# Designing a minibinder for an Asgard DUF123 protein

The target is a DUF123 domain-containing protein from the Asgard group, or possibly one domain of it.

Target sequence: MKGVYALVIQIEQNLTSTIGALGEIGFRKGIWIYVGSAMGAGSTNLENRISRHFGDEKTVHWHIDYLLKTNAIPLRVVWAESDQTAECDLAEEMKKSPLFVAGPRGFGASDCSRGCGTHLFRFAGSDNLERSIQEILSNLGLTPVMTEKDNTVVRNLPN

Starting binder sequence: SREREERLAMEEELEAMQMELDAMAAEMRANGASPELARRYARLERRFKRLAREYDRRFGGGR

A model of the two together, with the target as the first chain:
Amino acid sequence: MKGVYALVIQIEQNLTSTIGALGEIGFRKGIWIYVGSAMGAGSTNLENRISRHFGDEKTVHWHIDYLLKTNAIPLRVVWAESDQTAECDLAEEMKKSPLFVAGPRGFGASDCSRGCGTHLFRFAGSDNLERSIQEILSNLGLTPVMTEKDNTVVRNLPN
Amino acid sequence: SREREERLAMEEELEAMQMELDAMAAEMRANGASPELARRYARLERRFKRLAREYDRRFGGGR
Repeated sequence: MKGVYALVIQIEQNLTSTIGALGEIGFRKGIWIYVGSAMGAGSTNLENRISRHFGDEKTVHWHIDYLLKTNAIPLRVVWAESDQTAECDLAEEMKKSPLFVAGPRGFGASDCSRGCGTHLFRFAGSDNLERSIQEILSNLGLTPVMTEKDNTVVRNLPN
Repeated sequence: SREREERLAMEEELEAMQMELDAMAAEMRANGASPELARRYARLERRFKRLAREYDRRFGGGR
């Protein structure tokens, strides 16, 4: 399927890593959210892209690949089917929300024509992270689904 | 635009190669690396690295 997703990532202690062409980037301890999309029909569909983020044997190229090769732990994903790209819409709504702090400039944002600045965010709230993401997606007219790490090995996600 | 369409197509090709490389690496870890599988992996990895460098040159390392 095609769609958009928010990958929830735990960083258990402050870390610094090289993130491709962005150079050396520091990440605070906390919960981080990576916004992505998959608009491919074949092996690059939404299900496979999400599943790849949780895999252990990953070839590194994209900014998110560099982060996930660290001790950062992907926990779960909130996603929605969409026939049109909504990655920038989701990132803009997260940027507007007081619950999220914008991450490193340029992270995952090359595909954004709206100048979003970043597609990686840190959660600054105290609770209800996943519900907050689901509400944003619902307000964009999408139907959000949450999938835990242990259930991400899916080639065809149910409707 | 034409440039956006070309970028998205190249990104999709790179990701498809990543998935194939990751699957081969997992197979070799689980079942051992036959010479044939190792050669197929090396050929695809070289193609991937070449395309990845071209993508980075054209689109600045993107995402």

All structures and binding effects described here are computed, not measured.

## Step 1: phenylalanine 48 to lysine

Q: Phe48, in the binder's second helix, rests against the target's Thr59 and His61. Does lysine here bring a predicted gain, loss or no change?

A: A large predicted loss, so the starting design remains the baseline. The variant cannot be placed on the target with confidence. A flexible, charged chain is probably a poor substitute for a broad, nonpolar ring against this loop.

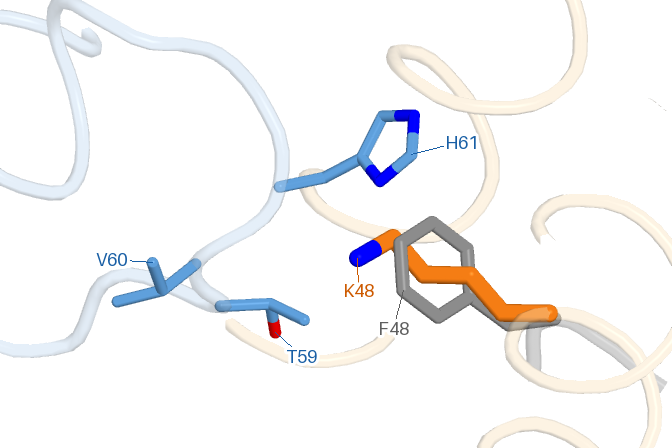
Phenylalanine 48 (gray) to lysine (orange), with the variant overlaid on the earlier pose beside target Thr59, Val60 and His61 (blue). The close-ups each come from a single predicted structure, whose polar contacts are dashed; only those that persist from model to model count as bonds in the text.

## Step 2: glycine 61 to leucine

Q: Gly61, in the binder's tail loop, only grazes the target's His63. What's the predicted binding verdict on leucine?

A: Indifferent: no real change, and the baseline stays. Leucine brushes target Ala21 and His63, apparently too lightly to profit from its larger hydrophobic surface.

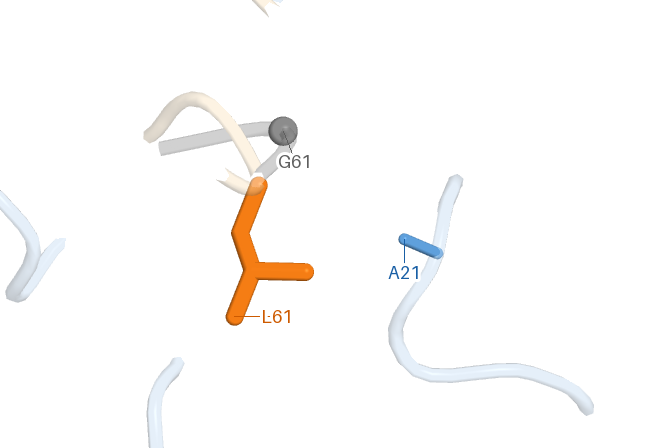
Glycine 61 to leucine, with target Ala21.

## Step 3: methionine 19 to isoleucine

Q: Met19, in the binder's first helix, lies against the target's Ser43, Asn48 and Arg52. Is predicted binding lower or higher with isoleucine?

A: Higher, and this variant becomes the baseline. Ile19 settles on target Thr44 instead. Farther along the helix, binder Asp22 now packs against target Arg52, and binder Ala25 and Arg29 against target Glu57. The shorter, less flexible side chain may let the helix sit more snugly.

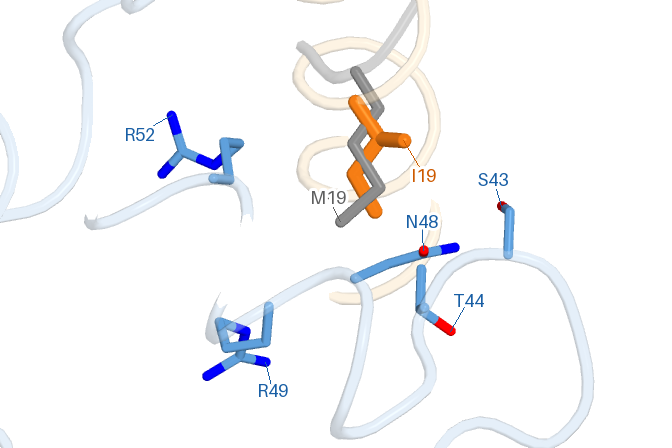
Methionine 19 to isoleucine, with target Ser43, Thr44, Asn48, Arg49 and Arg52.

## Step 4: glutamate 11 to asparagine

Q: Glu11, in the binder's first helix, leans on the target's Trp62 and sits near the similarly charged target Asp111. Is the asparagine variant a predicted upgrade or downgrade?

A: A downgrade in the prediction, so it is dropped. Asn11 still touches Trp62 and even hydrogen-bonds to Asp111. However, binder Gln18 and Phe48 lose their packing on target Thr59, although binder Leu21 picks some up. A shift in the fit may outweigh the relief of charge repulsion.

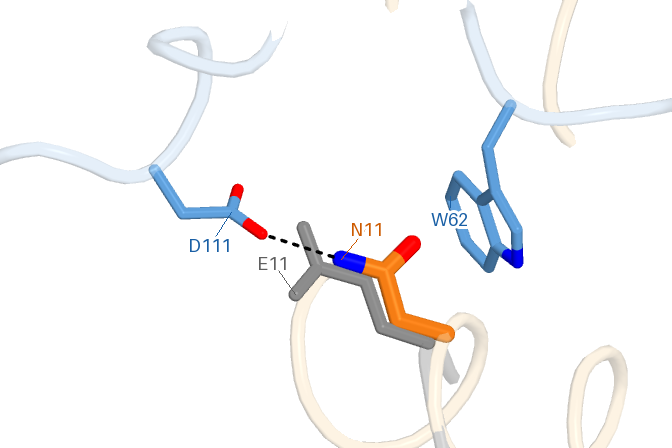
Glutamate 11 to asparagine, with target Trp62 and Asp111.

## Step 5: arginine 29 to histidine

Q: Arg29, late in the binder's first helix, forms salt bridges with the target's Asp56 and Glu57. Would histidine be expected to make binding worse or better?

A: Neither, by the prediction, and the baseline keeps arginine. His29 rests on Glu57 without the salt bridges. Charge pairs at the edge of an interface often contribute little because water competes for them, which may be the case here.

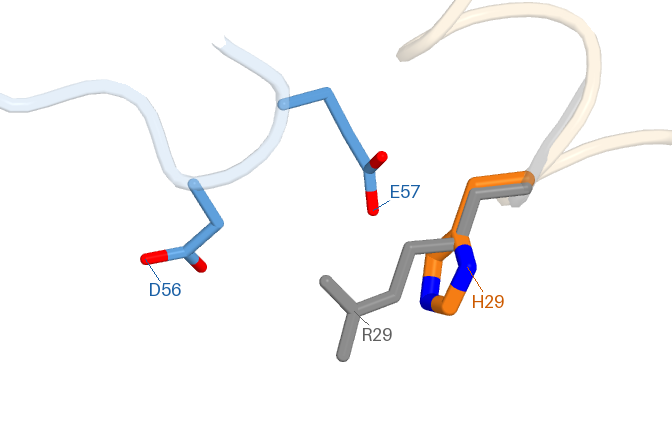
Arginine 29 to histidine, with target Asp56 and Glu57.

## Step 6: leucine 8 to arginine

Q: Leu8, early in the binder's first helix, just reaches the target's Asp111. Would the arginine variant be a stronger or a weaker candidate?

A: Neither; its predicted binding seems equivalent, and the mutation is left behind. Arg8 finds no lasting contact with the target. Placing a positive charge near an aspartate does not guarantee a salt bridge.

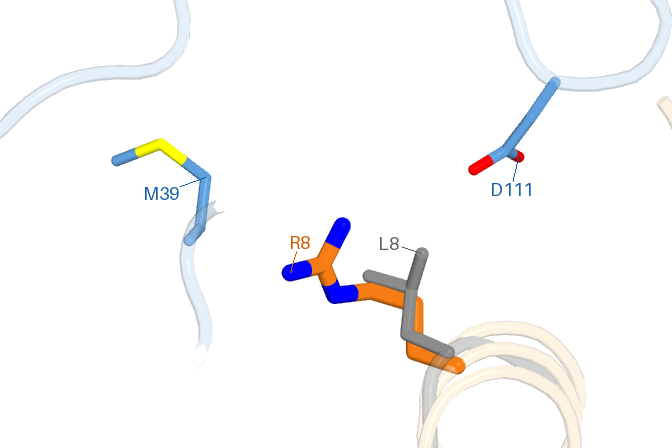
Leucine 8 to arginine, with target Met39 and Asp111.

## Step 7: aspartate 22 to glutamate

Q: Asp22, in the binder's first helix, forms a salt bridge with the target's Arg52, touches target Glu57 and Lys58, and hydrogen-bonds to both the backbone and side chain of target Thr59. Gain, loss or no change from glutamate?

A: A predicted gain, and Glu22 joins Ile19 in the baseline. It keeps the salt bridge and backbone hydrogen bond, while trading the bond to Thr59's side chain for packing against it. Binder Ile19 also reaches Arg52. The extra methylene probably improves the fit, and glutamate generally suits a helix better than aspartate does.

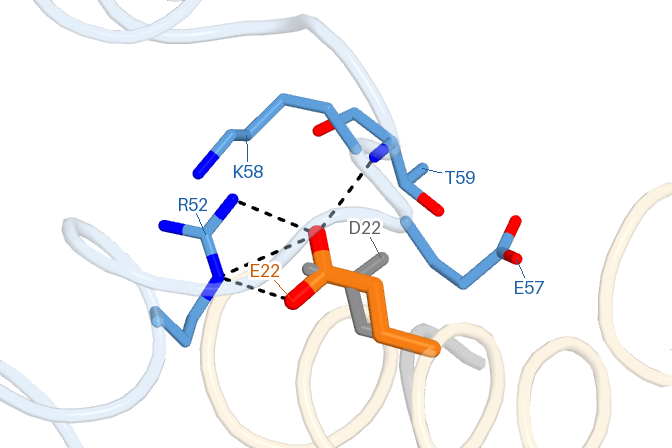
Aspartate 22 to glutamate, with target Arg52, Glu57, Lys58 and Thr59.

## Step 8: glutamate 15 to tyrosine

Q: Glu15, midway along the binder's first helix, lies against the target's Thr44 and forms a salt bridge with target Arg49. What's the binding verdict on tyrosine?

A: No real change is predicted, so glutamate stays. Tyr15 touches Thr44, Arg49 and target Trp62, while binder Glu12 takes over the salt bridge. Binder Ile19 and Glu22 lose their packing on target Arg52, so the gains and losses plausibly cancel.

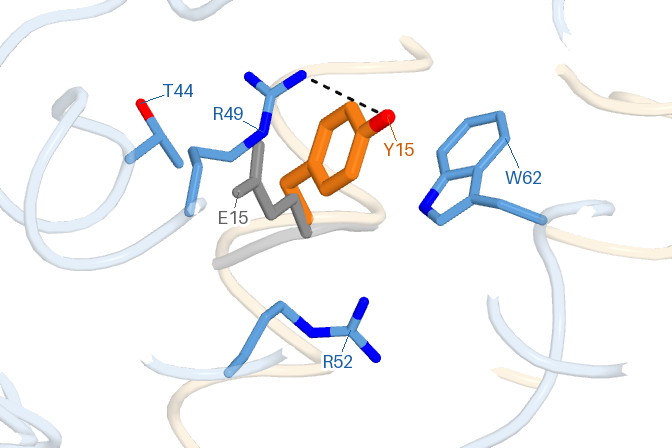
Glutamate 15 to tyrosine, with target Thr44, Arg49, Arg52 and Trp62.

## Step 9: arginine 63 to isoleucine

Q: Arg63, the binder's last residue, rests on the target's Trp62. Is predicted binding lower or higher with isoleucine?

A: Lower, and the baseline holds. Ile63 keeps the Trp62 contact, adds packing on target Gly108 and Ser110, and forms a backbone hydrogen bond with target His63. These added contacts do not explain the decline.

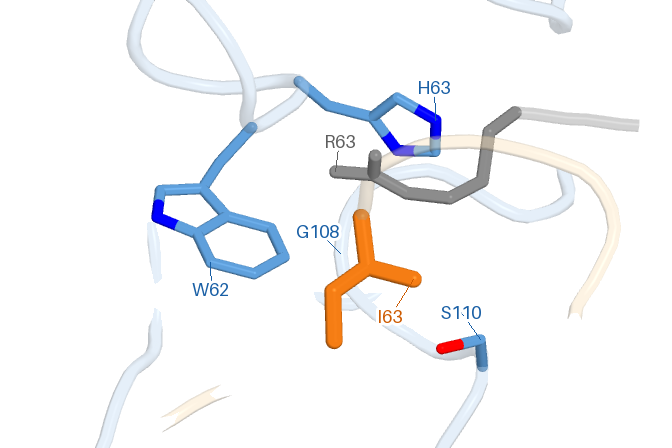
Arginine 63 to isoleucine, with the old binder overlaid on the new pose beside target Trp62, His63, Gly108 and Ser110.

## Step 10: glutamine 18 to tyrosine

Q: Gln18, in the binder's first helix, packs against the target's Arg52 and Thr59. It also hydrogen-bonds to the Thr59 backbone and to target Trp62 and Asp65. Is tyrosine an upgrade or a downgrade?

A: A severe predicted downgrade, and it is discarded. No reliable bound arrangement emerges. Glutamine's amide can donate and accept hydrogen bonds in a compact space, and a bulky ring probably cannot fit or reach the same partners.

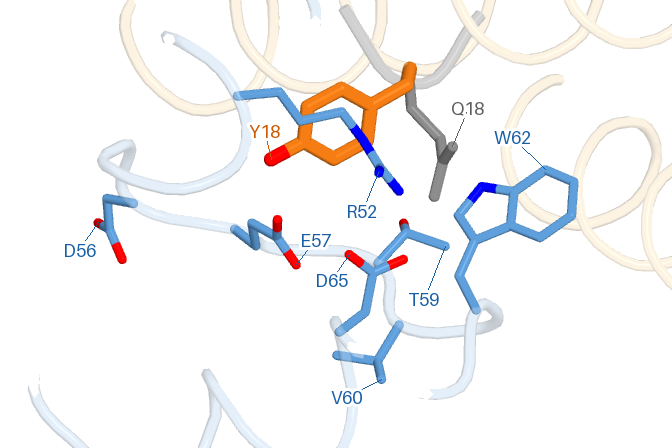
Glutamine 18 to tyrosine, with target residues including Arg52, Thr59, Trp62 and Asp65.

## Step 11: phenylalanine 48 to histidine

Q: The binder's Phe48 still sits against the target's Thr59 and His61. Would histidine, another aromatic residue, make binding worse or better?

A: Much worse, according to the prediction, so phenylalanine stays. His48 only skims those target residues. Together with the lysine result, this suggests that the position needs a large, nonpolar surface, which a smaller, polar ring does not supply.

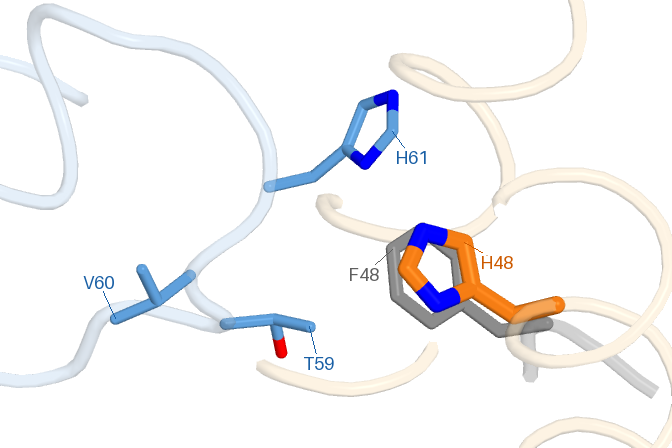
Phenylalanine 48 to histidine, with target Thr59, Val60 and His61.

## Step 12: glutamine 18 to leucine

Q: The binder's Gln18 hydrogen-bonds to the target's Thr59, Trp62 and Asp65. Would leucine, which is close in size, make a stronger or a weaker candidate?

A: Far weaker in predicted binding, and the baseline is unchanged. Leu18 packs against target Arg52, Thr59 and Trp62 but makes none of those hydrogen bonds. Since tyrosine also fares badly, the site appears to need both the size and the polar groups of glutamine.

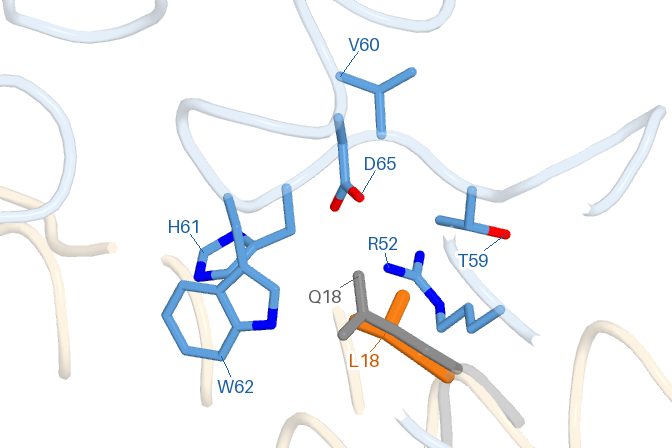
Glutamine 18 to leucine, with target residues including Arg52, Thr59, Trp62 and Asp65.

## Step 13: tyrosine 55 to histidine

Q: Tyr55, in the binder's second helix, leans on the target's Trp62. Gain, loss or no change from histidine?

A: A predicted gain, and His55 enters the baseline alongside Ile19 and Glu22. It keeps the Trp62 contact and both packs against and hydrogen-bonds to target His61. Binder Ala52 also meets His61, and binder Gly62 forms a backbone hydrogen bond with target His63. The smaller ring may let this helix approach more closely while offering a well-placed polar partner.

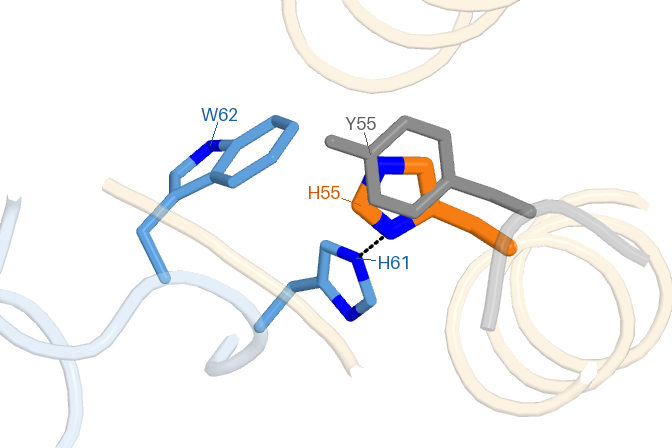
Tyrosine 55 to histidine, with target His61 and Trp62.

## Step 14: arginine 63 to alanine

Q: In this baseline, the binder's terminal Arg63 touches the target's Trp62 and the similarly charged target Arg49. Its backbone hydrogen-bonds to target Tyr34, His63 and Ser110. What's the verdict on alanine?

A: Indifferent: predicted binding holds level, and the mutation is not adopted. Ala63 keeps the backbone bond to His63 and rests on target Gly108 and Ser110. The arginine side chain seems dispensable, so the earlier decline with isoleucine may reflect its branched shape, though that step used a different baseline.

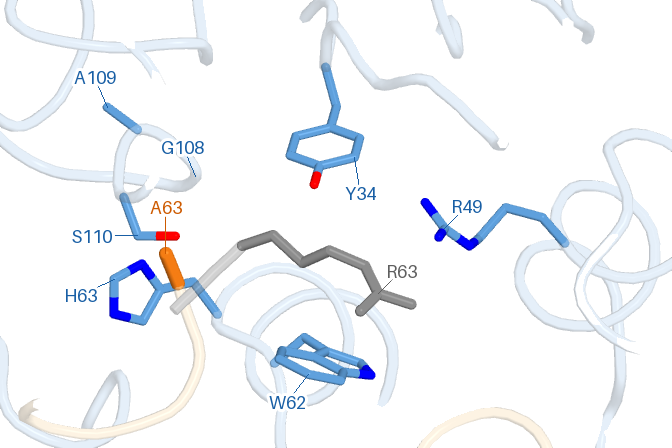
Arginine 63 to alanine, with target residues including Tyr34, Arg49, Trp62, His63 and Ser110.

## Step 15: alanine 23 to methionine

Q: Ala23, in the binder's first helix, has no persistent contact with the target. Is predicted binding lower or higher with methionine?

A: Neither; it is essentially the same, and alanine remains. Met23 also fails to engage the target, so its extra length presumably goes unused.

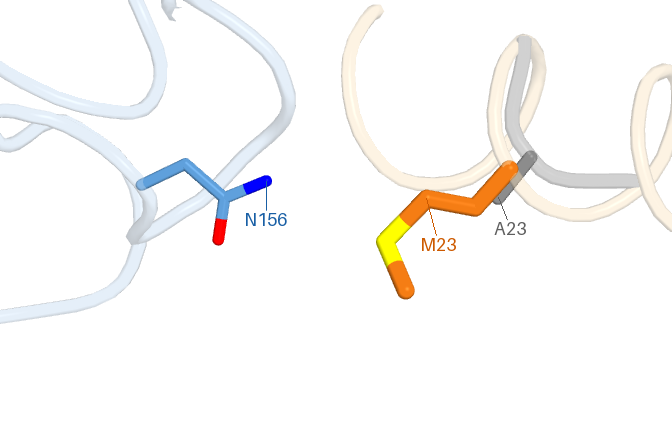
Alanine 23 to methionine, with target Asn156.

## Step 16: leucine 21 to lysine

Q: Leu21, in the binder's first helix, lightly brushes the target's Thr59. Is the lysine variant an upgrade or a downgrade?

A: A predicted downgrade, so it is set aside. Lys21 brushes Thr59 just as lightly, but more distant contacts disappear, including binder Ala52 with target His61 and binder Gly62 with target His63. Leucine may help hold the binder's helices in position, which would make the effect indirect.

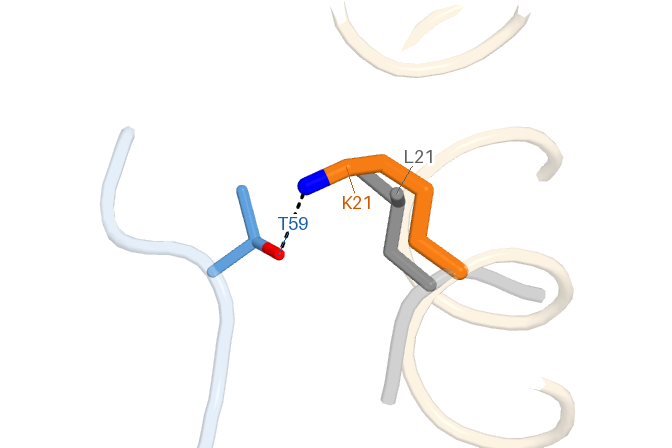
Leucine 21 to lysine, with target Thr59.

## Step 17: arginine 7 to methionine

Q: Arg7, early in the binder's first helix, packs against the target's Asp111 and forms a salt bridge with it. Would methionine make binding worse or better?

A: Neither better nor worse in the prediction, and the baseline stands. Met7 merely grazes target Ser110, and binder Arg4 swaps its own salt bridge with Asp111 for a hydrogen bond to that residue's backbone. These peripheral charge pairs appear to matter little.

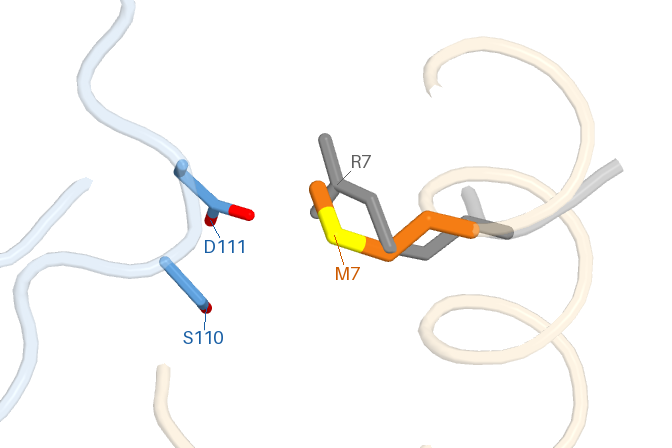
Arginine 7 to methionine, with target Ser110 and Asp111.

## The resulting design

The best design carries methionine 19 to isoleucine, aspartate 22 to glutamate and tyrosine 55 to histidine. Its predicted binding is far better than that of the starting design, and its interface is modelled with confidence.

Final binder sequence: SREREERLAMEEELEAMQIELEAMAAEMRANGASPELARRYARLERRFKRLAREHDRRFGGGR

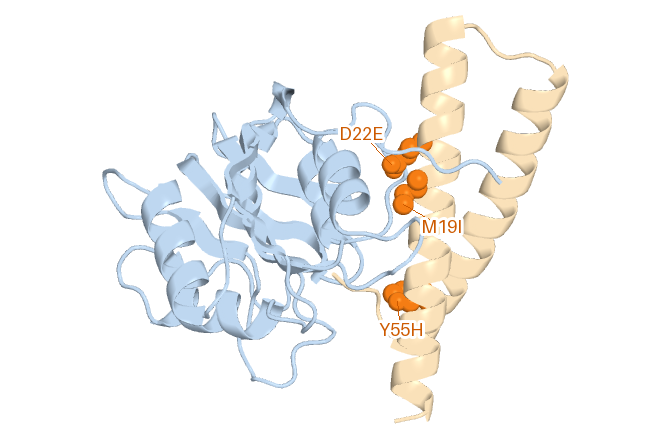
The whole final complex, with the target in pale blue, the binder in pale orange and the mutated side chains as orange spheres.

## What this target wants from a binder

The predictions favor a binder centered on the target's loop from Glu57 to Trp62, together with nearby Arg52 and Asp65. Binder positions 18 and 48 appear to carry the interface. Position 18 wants glutamine's compact, hydrogen-bonding amide, and position 48 wants a large nonpolar ring against target Thr59 and His61.

Around them, the predictions favor branched, hydrophobic isoleucine at binder position 19, glutamate at 22 to reach target Arg52 and Thr59, and histidine at 55 to engage target His61 and Trp62. Binder positions 7, 8, 15, 23, 29 and 61 tolerate the substitutions tried, with no predicted benefit.

In the binder, the predictions argue most strongly against tyrosine or leucine at 18 and lysine or histidine at 48. They also disfavor asparagine at 11, lysine at 21 and isoleucine at 63.